# Design review: a nanobody against a Thermococcus ACT domain-containing protein

The target was an ACT domain-containing protein from Thermococcus.

Target sequence, possibly a single domain of the protein: MPELDFEIPVHSLNPAMNLLVEKGIFIRWLFLNEDRGTFSIRLVVPNVGMEEILLDLARILNENVEISIVHIVYGEKHLEKIDQAFLVPLEIGDSKYPVVVFMEFDFNPRVPSKVVIITEKECSEDIIKAILRSQIGPFTLEDPSNIKIVNDSNMVKIIVKSSPRAQPVQSRF

Starting nanobody, numbered sequentially rather than by an antibody scheme: QVQLQESGGGLVQAGGSLRLSCAASGSNFGFNPMGWYRQAPGKQREFVAISRFRKTDYAGSVKGRFTISRDNAKNTVYLQMNSLEPEDTAVYYCNVRILGQDYWGQGTQVTVSA

Folding the sequences together gives this model.
């Protein structure tokens, strides 16, 4: 089962705990970073349904959060595959939209091998276009014509391909 | 191998300014929190500033005077320190956190004279 590793502000703990209890999600650890007013959290989540959990976290927390996704791959050597997700509370017009930027890495942390943007299924085509224009994550859209939009039961997934020669990550954070 | 190299420390009079830099090598850190801590003689290391995904945070004692910024293309984080006070005298350490593990630079001395 993959594990989610991230930090949240202390004021976000109660909303996060309510979601985790509702979903029956196991907390491997939770501790306070007094020096910066955050909690460090490690969750154990099912691989199936992880994207829905990430979107629920984005909605509930309403915070920019960087999440490490740890997969343990067994063999002659214990290898950890580490993907990343970014929770982005995006404002478009007068409305807030929970957005997740999921990045997959194949043992090469320099450039992501796959980028998927996830949001709520009810988003209109205009909102999806606004999300893409917002450049909300540490990636570059080299060829916007190659994106693929997939509607799932509770979410819209926007599959963004990364080139082997992807642009450097923007320095906006 | 994660390596952090600080620069920009020195001696400055109270009210002056310094700009610290920290270059990271060994991986692309554009997605990981990077920041600054400091340690004065006889005290514990304390938080100063952190740059994380679309957010920055500061210790209360430096808010409004210090500004953290980041150049992900260079894997470099900066600390602009304005209105320096003698109480800011410390060794300043660059930090990156990867999977809950902290990595530290060698530190750079900042000395603020009255």
């Amino acid at each position: 089962m993959p594990e989610l590793d991230f930090e949240i502000p202390v004021h976000s703990l109660n909303p996060a705990m309510n979601l985790l209890v509702e979903k029956g999600i196991f907390i491997r650890w939770l501790f306070l970073n007094e020096d910066r007013g955050t909690f460090s959290i490690r969750l154990v989540v099912p691989n199936v349904g992880m994207e829905e959990i990430l979107l629920d976290l984005a909605r509930i927390l309403n915070e920019n959060v960087e999440i490490s996704i740890v997969h343990i791959v067994y063999g002659e050597k214990h290898l950890e595959k580490i993907d990343q997700a970014f929770l982005v509370p995006l404002e478009i017009g007068d409305s807030k939209y929970p957005v997740v930027v999921f990045m997959e890495f194949d043992f090469n942390p320099r450039v992501p091998s796959k980028v998927v943007i996830i949001t709520e299924k009810e988003c209109s085509e205009d909102i999806i276009k606004a999300i893409l224009r917002s450049q909300i994550g540490p990636f570059t859209l080299e060829d916007p014509s190659n994106i693929k939009i997939v509607n799932d039961s509770n979410m819209v997934k926007i599959i963004v391909k990364s080139s082997p020669r992807a642009q450097p990550v923007q320095s906006r954070f | 191998q994660v390596q952090l190299q600080e620069s920009g420390g020195g001696l400055v009079q109270a009210g002056g300014s310094l700009r610290l830099s920290c270059a990271a090598s060994g991986s692309n850190f554009g997605f990981n929190p990077m920041g600054w801590y400091r340690q004065a003689p006889g005290k514990q290391r304390e938080f100063v500033a952190i740059s994380r995904f679309r957010k920055t945070d500061y210790a209360g004692s430096v808010k409004g005077r210090f500004t953290i910024s980041r150049d992900n293309a260079k894997n470099t984080v900066y600390l602009q320190m304005n209105s320096l006070e003698p109480e800011d005298t410390a060794v300043y350490y660059c930090n990156v956190r990867i999977l809950g593990q902290d990595y530290w630079g060698q530190g750079t001395q900042v000395t603020v004279s009255a």

All structures and binding effects described here were computed, not measured.

## Trial 1: R52Y

Carrying R52Y, the binder was predicted to attach far less firmly than the starting design, which remained the baseline. Arg52 in CDR2 had formed a salt bridge with target Glu7, despite lying near the like charge of target Arg36. With tyrosine, no reliable binding pose emerged, suggesting that the bridge outweighed any repulsion.

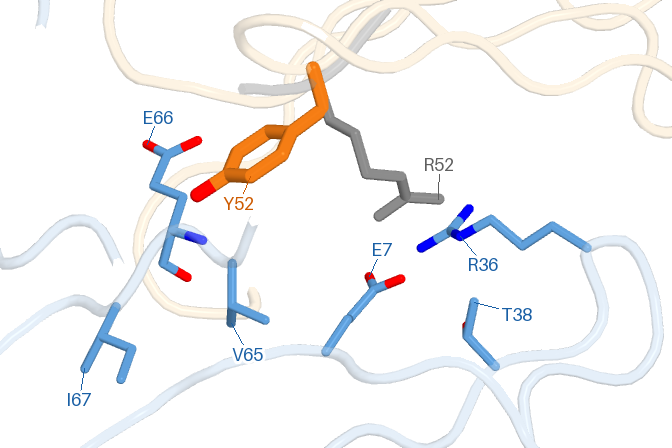
R52Y laid onto the earlier pose, with the old side chain gray, the new one orange, and target residues including Glu7, Arg36 and Glu66 blue. Here and below, any dashes link polar atoms that lie close in one sampled model; some don't hold up in repeat predictions, and the text doesn't count them.

## Trial 2: F53Y

F53Y was a large predicted regression from the baseline. Phe53 in CDR2 had rested against target Asn64, Phe86, Val88 and Phe173, whereas the variant could not be placed with confidence. Tyrosine adds only a hydroxyl, which this largely nonpolar patch may have had no room or partner for.

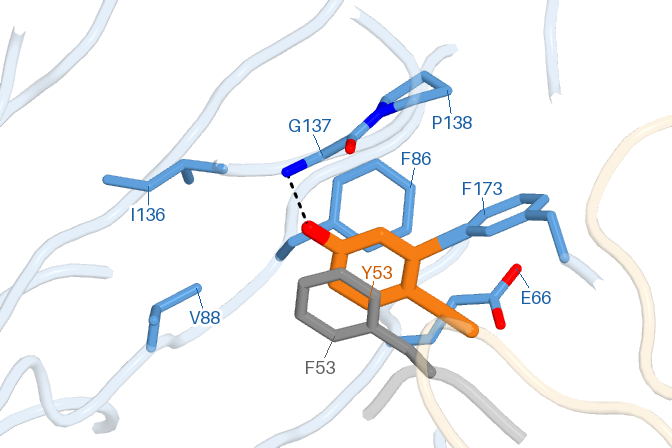
F53Y beside target Phe86, Val88, Ile136 and Phe173.

## Trial 3: R54S

Relative to the baseline, R54S was predicted to disfavor complex formation. Arg54 in CDR2 had hydrogen-bonded to target Asn64 and lain against both that residue and Val88. Serine was probably too short to do the same, though the variant's pose was too uncertain to tell.

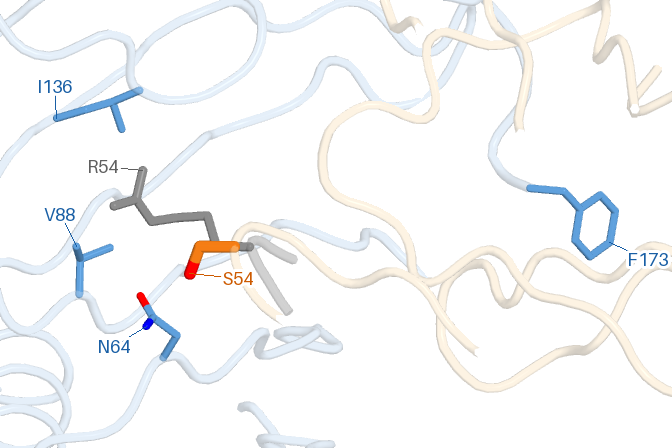
R54S with target Asn64, Val88, Ile136 and Phe173.

## Trial 4: P33R

The P33R variant looked, as modelled, like a far worse binder than the baseline. Pro33 in CDR1 had only grazed target Glu66, yet the edit left no dependable pose. An acidic neighbor was evidently not enough to favor arginine, whose bulk or greater backbone freedom may have disturbed the loop.

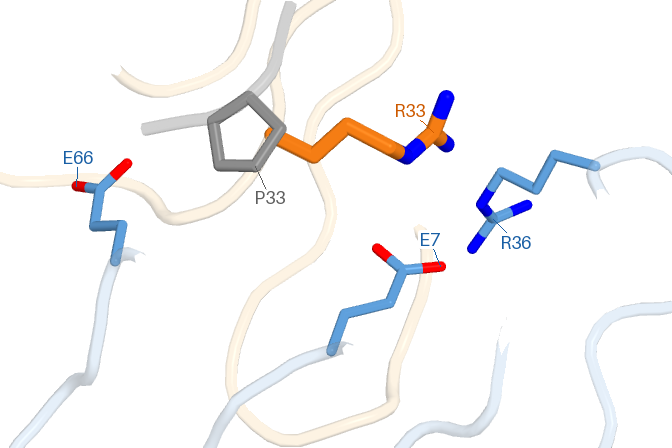
P33R near target Glu7, Arg36 and Glu66.

## Trial 5: F53I

With F53I, the binder was expected to hold the target much less firmly than the baseline did. The CDR2 ring that had met target Phe86, Val88 and Phe173 was gone, and no convincing complex formed. Isoleucine is also hydrophobic, so the ring's flat shape or reach probably mattered.

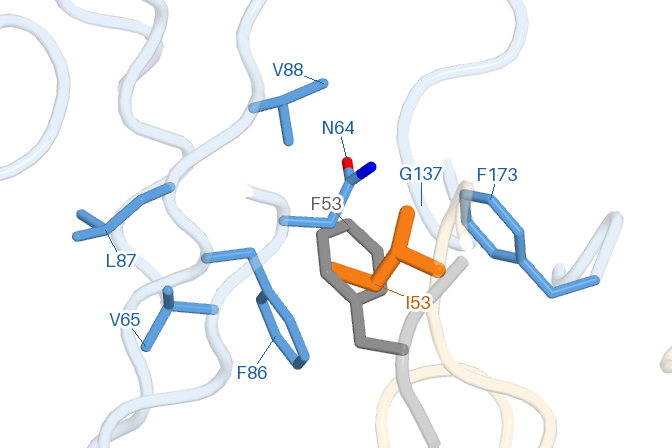
F53I among target Asn64, Phe86, Val88 and Phe173.

## Trial 6: N32T

N32T gave a predicted improvement in binding and became part of the baseline. Asn32 in CDR1 had made a backbone hydrogen bond to target Glu66, while threonine made no lasting contact with the target. The contacts did not explain the gain. One possibility is that the β-branched side chain favored a useful loop conformation.

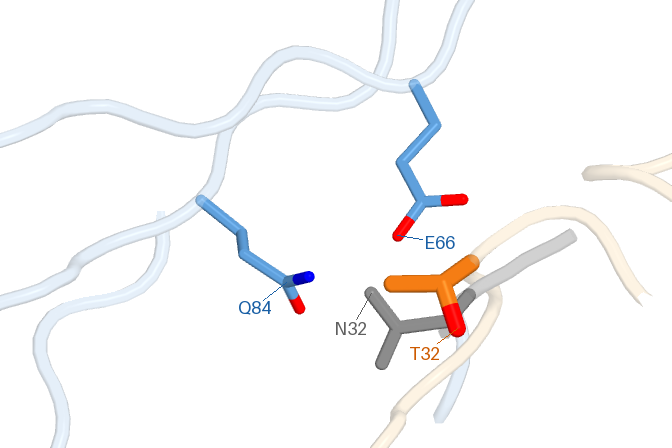
N32T with target Glu66 and Gln84.

## Trial 7: N28M

Against the baseline, now carrying Thr32, N28M strongly disfavored complex formation in the prediction. Asn28 in CDR1 had merely brushed target Arg110, but with methionine the binder found no clear placement. So light a contact did not account for so large a loss.

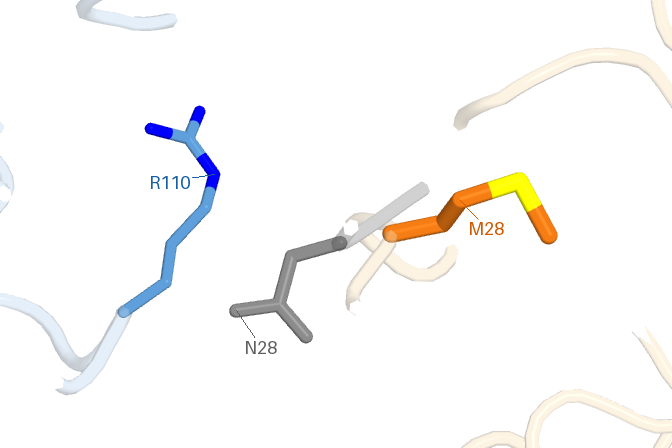
N28M laid onto the earlier pose, beside target Arg110.

## Trial 8: F53L

The F53L variant was modelled as a much worse binder than the baseline. In that baseline, binder Phe53 nestled against target Asn64, Glu66, Phe86, Val88 and Ile136. Leucine, like isoleucine and tyrosine, yielded no trustworthy pose, suggesting that this patch preferred an aromatic ring without a polar tip.

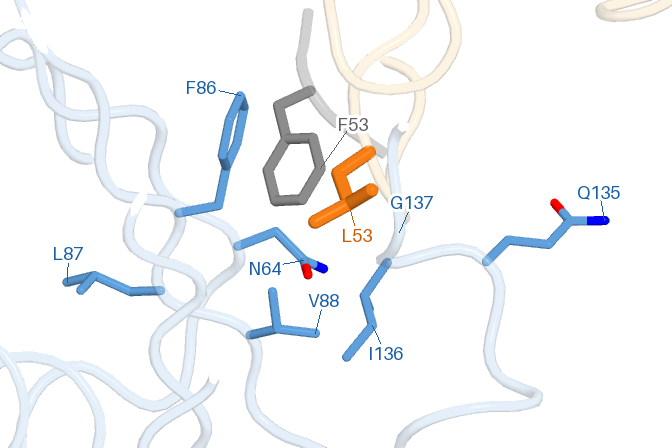
F53L among target Asn64, Phe86, Val88 and Ile136.

## Trial 9: R52Q

Carrying R52Q, the binder was predicted to attach far more weakly than the baseline. Glutamine is polar but neutral and could not keep Arg52's salt bridge to target Glu7, and the pose became uncertain. Together with the tyrosine result, this pointed to a need for arginine's charge, and perhaps its length.

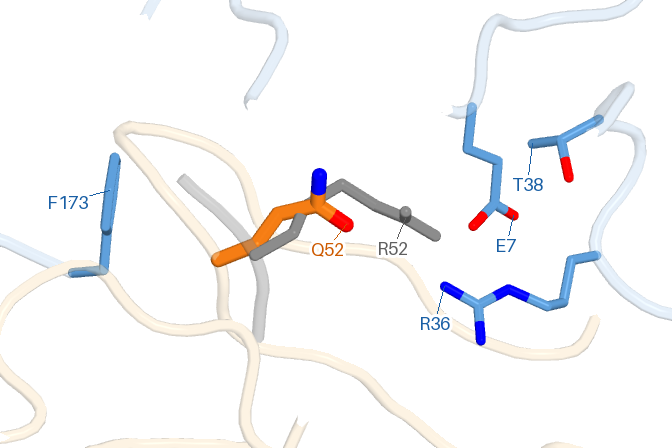
R52Q with target Glu7, Arg36, Thr38 and Phe173.

## Trial 10: F31R

F31R registered as a regression in computed binding. Binder Phe31 in CDR1 had leaned on target Phe86 and Pro138. Arginine lay against target Phe86 and Phe105 and hydrogen-bonded to Gln84 and the Pro109 backbone, while binder Phe53 lost its contact with target Asn64. The new bonds apparently did not repay the lost packing or the cost of placing a charge among aromatic rings.

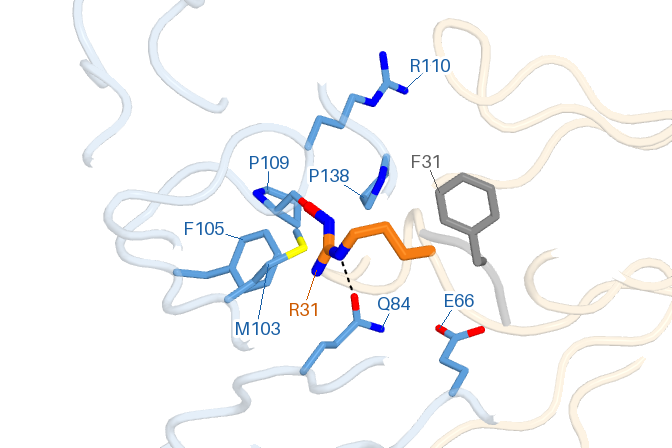
F31R beside target Gln84, Phe105, Pro109 and Pro138.

## Trial 11: N28R

Relative to the baseline, N28R left predicted complex formation about the same and was not kept. Where binder Asn28 had skimmed target Arg110, arginine hydrogen-bonded to the backbones of target Ile82 and Pro109 and rested on Phe105. Meanwhile, binder Arg54 lost a hydrogen bond to the backbone of target Gln135. That loss, or the cost of ordering a flexible side chain, may have offset the gains.

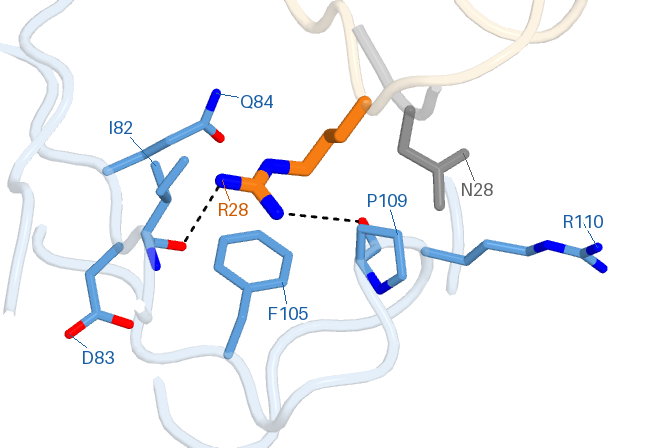
N28R with target Ile82, Phe105, Pro109 and Arg110.

## Trial 12: N95R

In the prediction, the N95R variant looked like a far poorer binder than the baseline. Asn95 in CDR3 had been in faint contact with target Arg36, and the variant had no well-defined pose. With binder Arg52 and Arg97 already near that residue, another large cation plausibly brought crowding and repulsion.

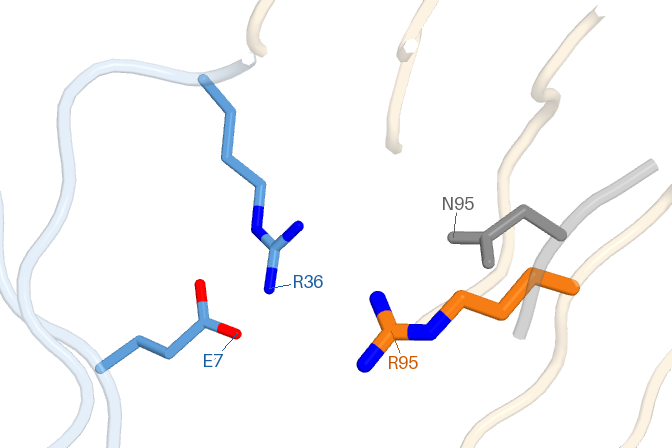
N95R near target Glu7 and Arg36.

## Trial 13: P33A

With P33A, the binder was expected to attach less firmly than the baseline. Alanine lost proline's light touch on target Glu66, and the pose shifted. Binder Thr32 came to rest on target Glu66, while binder Phe31 lost its packing against target Phe86. Since both a small and a large replacement fared worse, proline probably helped set the shape of CDR1.

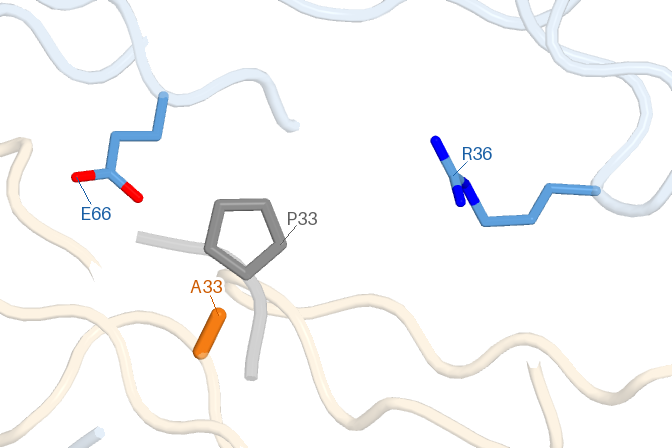
P33A with target Arg36 and Glu66.

## Trial 14: T32V

T32V was a large predicted improvement on the baseline and was carried forward. Like threonine, valine at this CDR1 position had no persistent target contact. The gains appeared elsewhere: binder Arg52 formed a salt bridge with target Glu66, binder Lys55 regained the starting design's bridge to target Glu63, and binder Asn95 hydrogen-bonded to target Arg36. Valine keeps the β-branch but swaps the hydroxyl for a methyl group, which may have improved packing within the binder and so positioned its loops better.

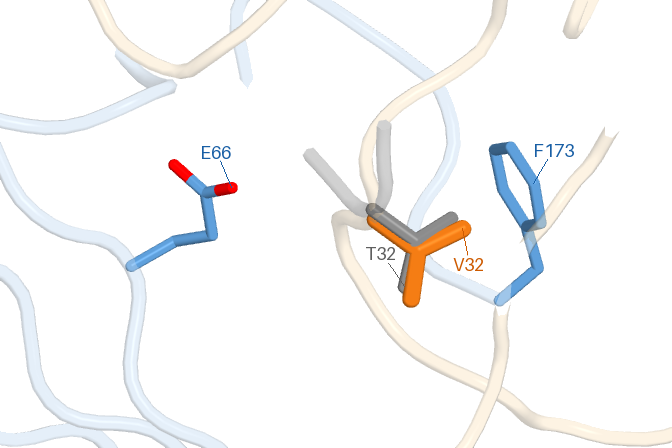
T32V with target Glu66 and Phe173.

## Trial 15: R97T

Relative to the Val32 baseline, R97T was predicted to strongly disfavor complex formation. Arg97 in CDR3 had formed a salt bridge with target Glu7 and hydrogen bonds to Asn33 and Ser40. Threonine scarcely reached target Glu7 and Arg36, and binder Asn95 lost its bond to the latter. Removing a like charge from beside target Arg36 seemed poor compensation for losing this polar network.

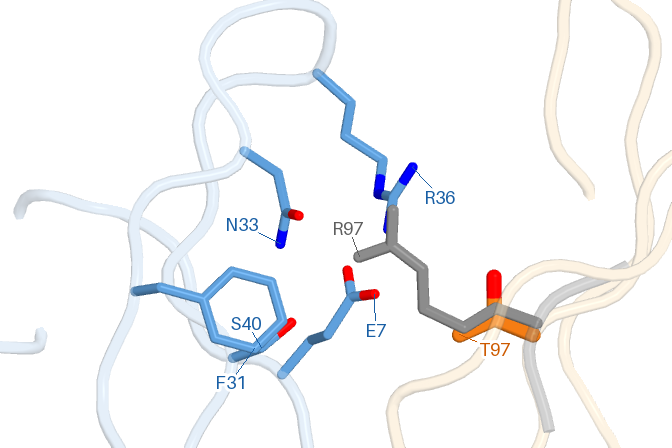
R97T among target Glu7, Asn33, Arg36 and Ser40.

## Trial 16: N28Y

As modelled, the N28Y variant looked like neither a better nor a worse binder than the baseline, and it was not kept. Binder Asn28 had lightly touched target Phe107 and Pro109. Tyrosine only grazed Pro109, and binder Arg97 lost its hydrogen bond to target Ser40. The result suited a position at the rim of the interface, though it left the methionine result unexplained.

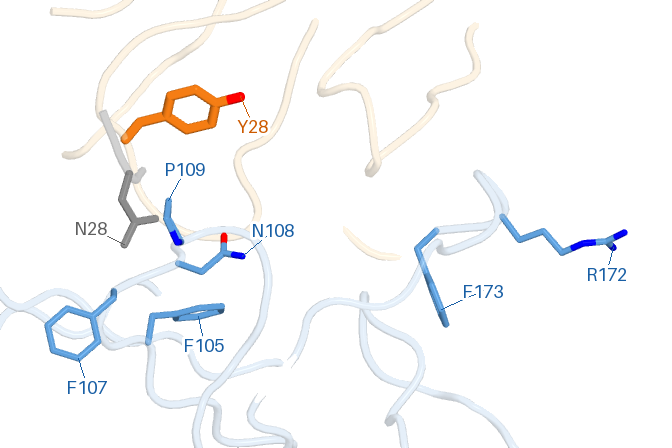
N28Y near target Phe105, Phe107 and Pro109.

## The final design: N32V

The best design differed from the start only by N32V, reached through threonine. It was predicted to bind far better than the starting nanobody, with moderate confidence in the modelled interface.

Final sequence: QVQLQESGGGLVQAGGSLRLSCAASGSNFGFVPMGWYRQAPGKQREFVAISRFRKTDYAGSVKGRFTISRDNAKNTVYLQMNSLEPEDTAVYYCNVRILGQDYWGQGTQVTVSA

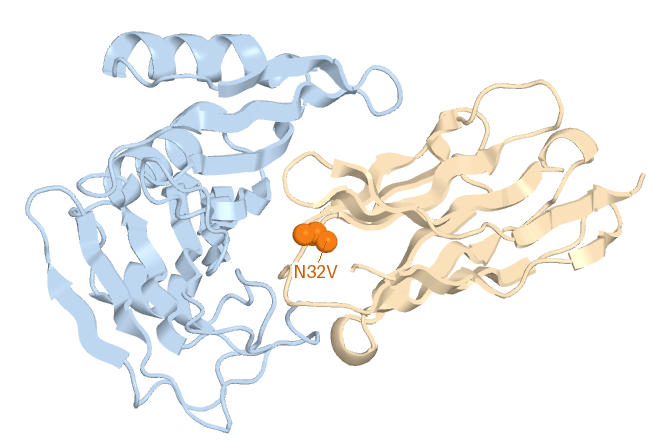
The whole final complex, with the target pale blue, the binder pale orange and the N32V side chain as orange spheres.

## What this target wants from a binder

The predictions favored phenylalanine at binder positions 31 and 53, against the nonpolar surface around target Phe86. They also favored long, charged side chains: Arg52 pairing with target Glu7 and Glu66, Arg97 reaching target Glu7, Asn33 and Ser40, and Arg54 lying along target Asn64 and Val88. In CDR1 they preferred Val32 and Pro33, probably for loop shape.

Other contacts in the final model went untested. Binder Tyr37, Phe47 and Ile50 covered the target's Asp35–Arg36 loop, binder Lys55 paired with target Glu63, and binder Leu99 met target Asp5 and Val70.

The predictions argued against neutral replacements for Arg52, Arg54 or Arg97, an aliphatic or hydroxylated side chain at 53, arginine at 31 or 95, methionine at 28, and replacing Pro33. Adding direct contacts did not by itself improve predicted binding. The gains came at position 32, which appeared to support the interface from within the binder.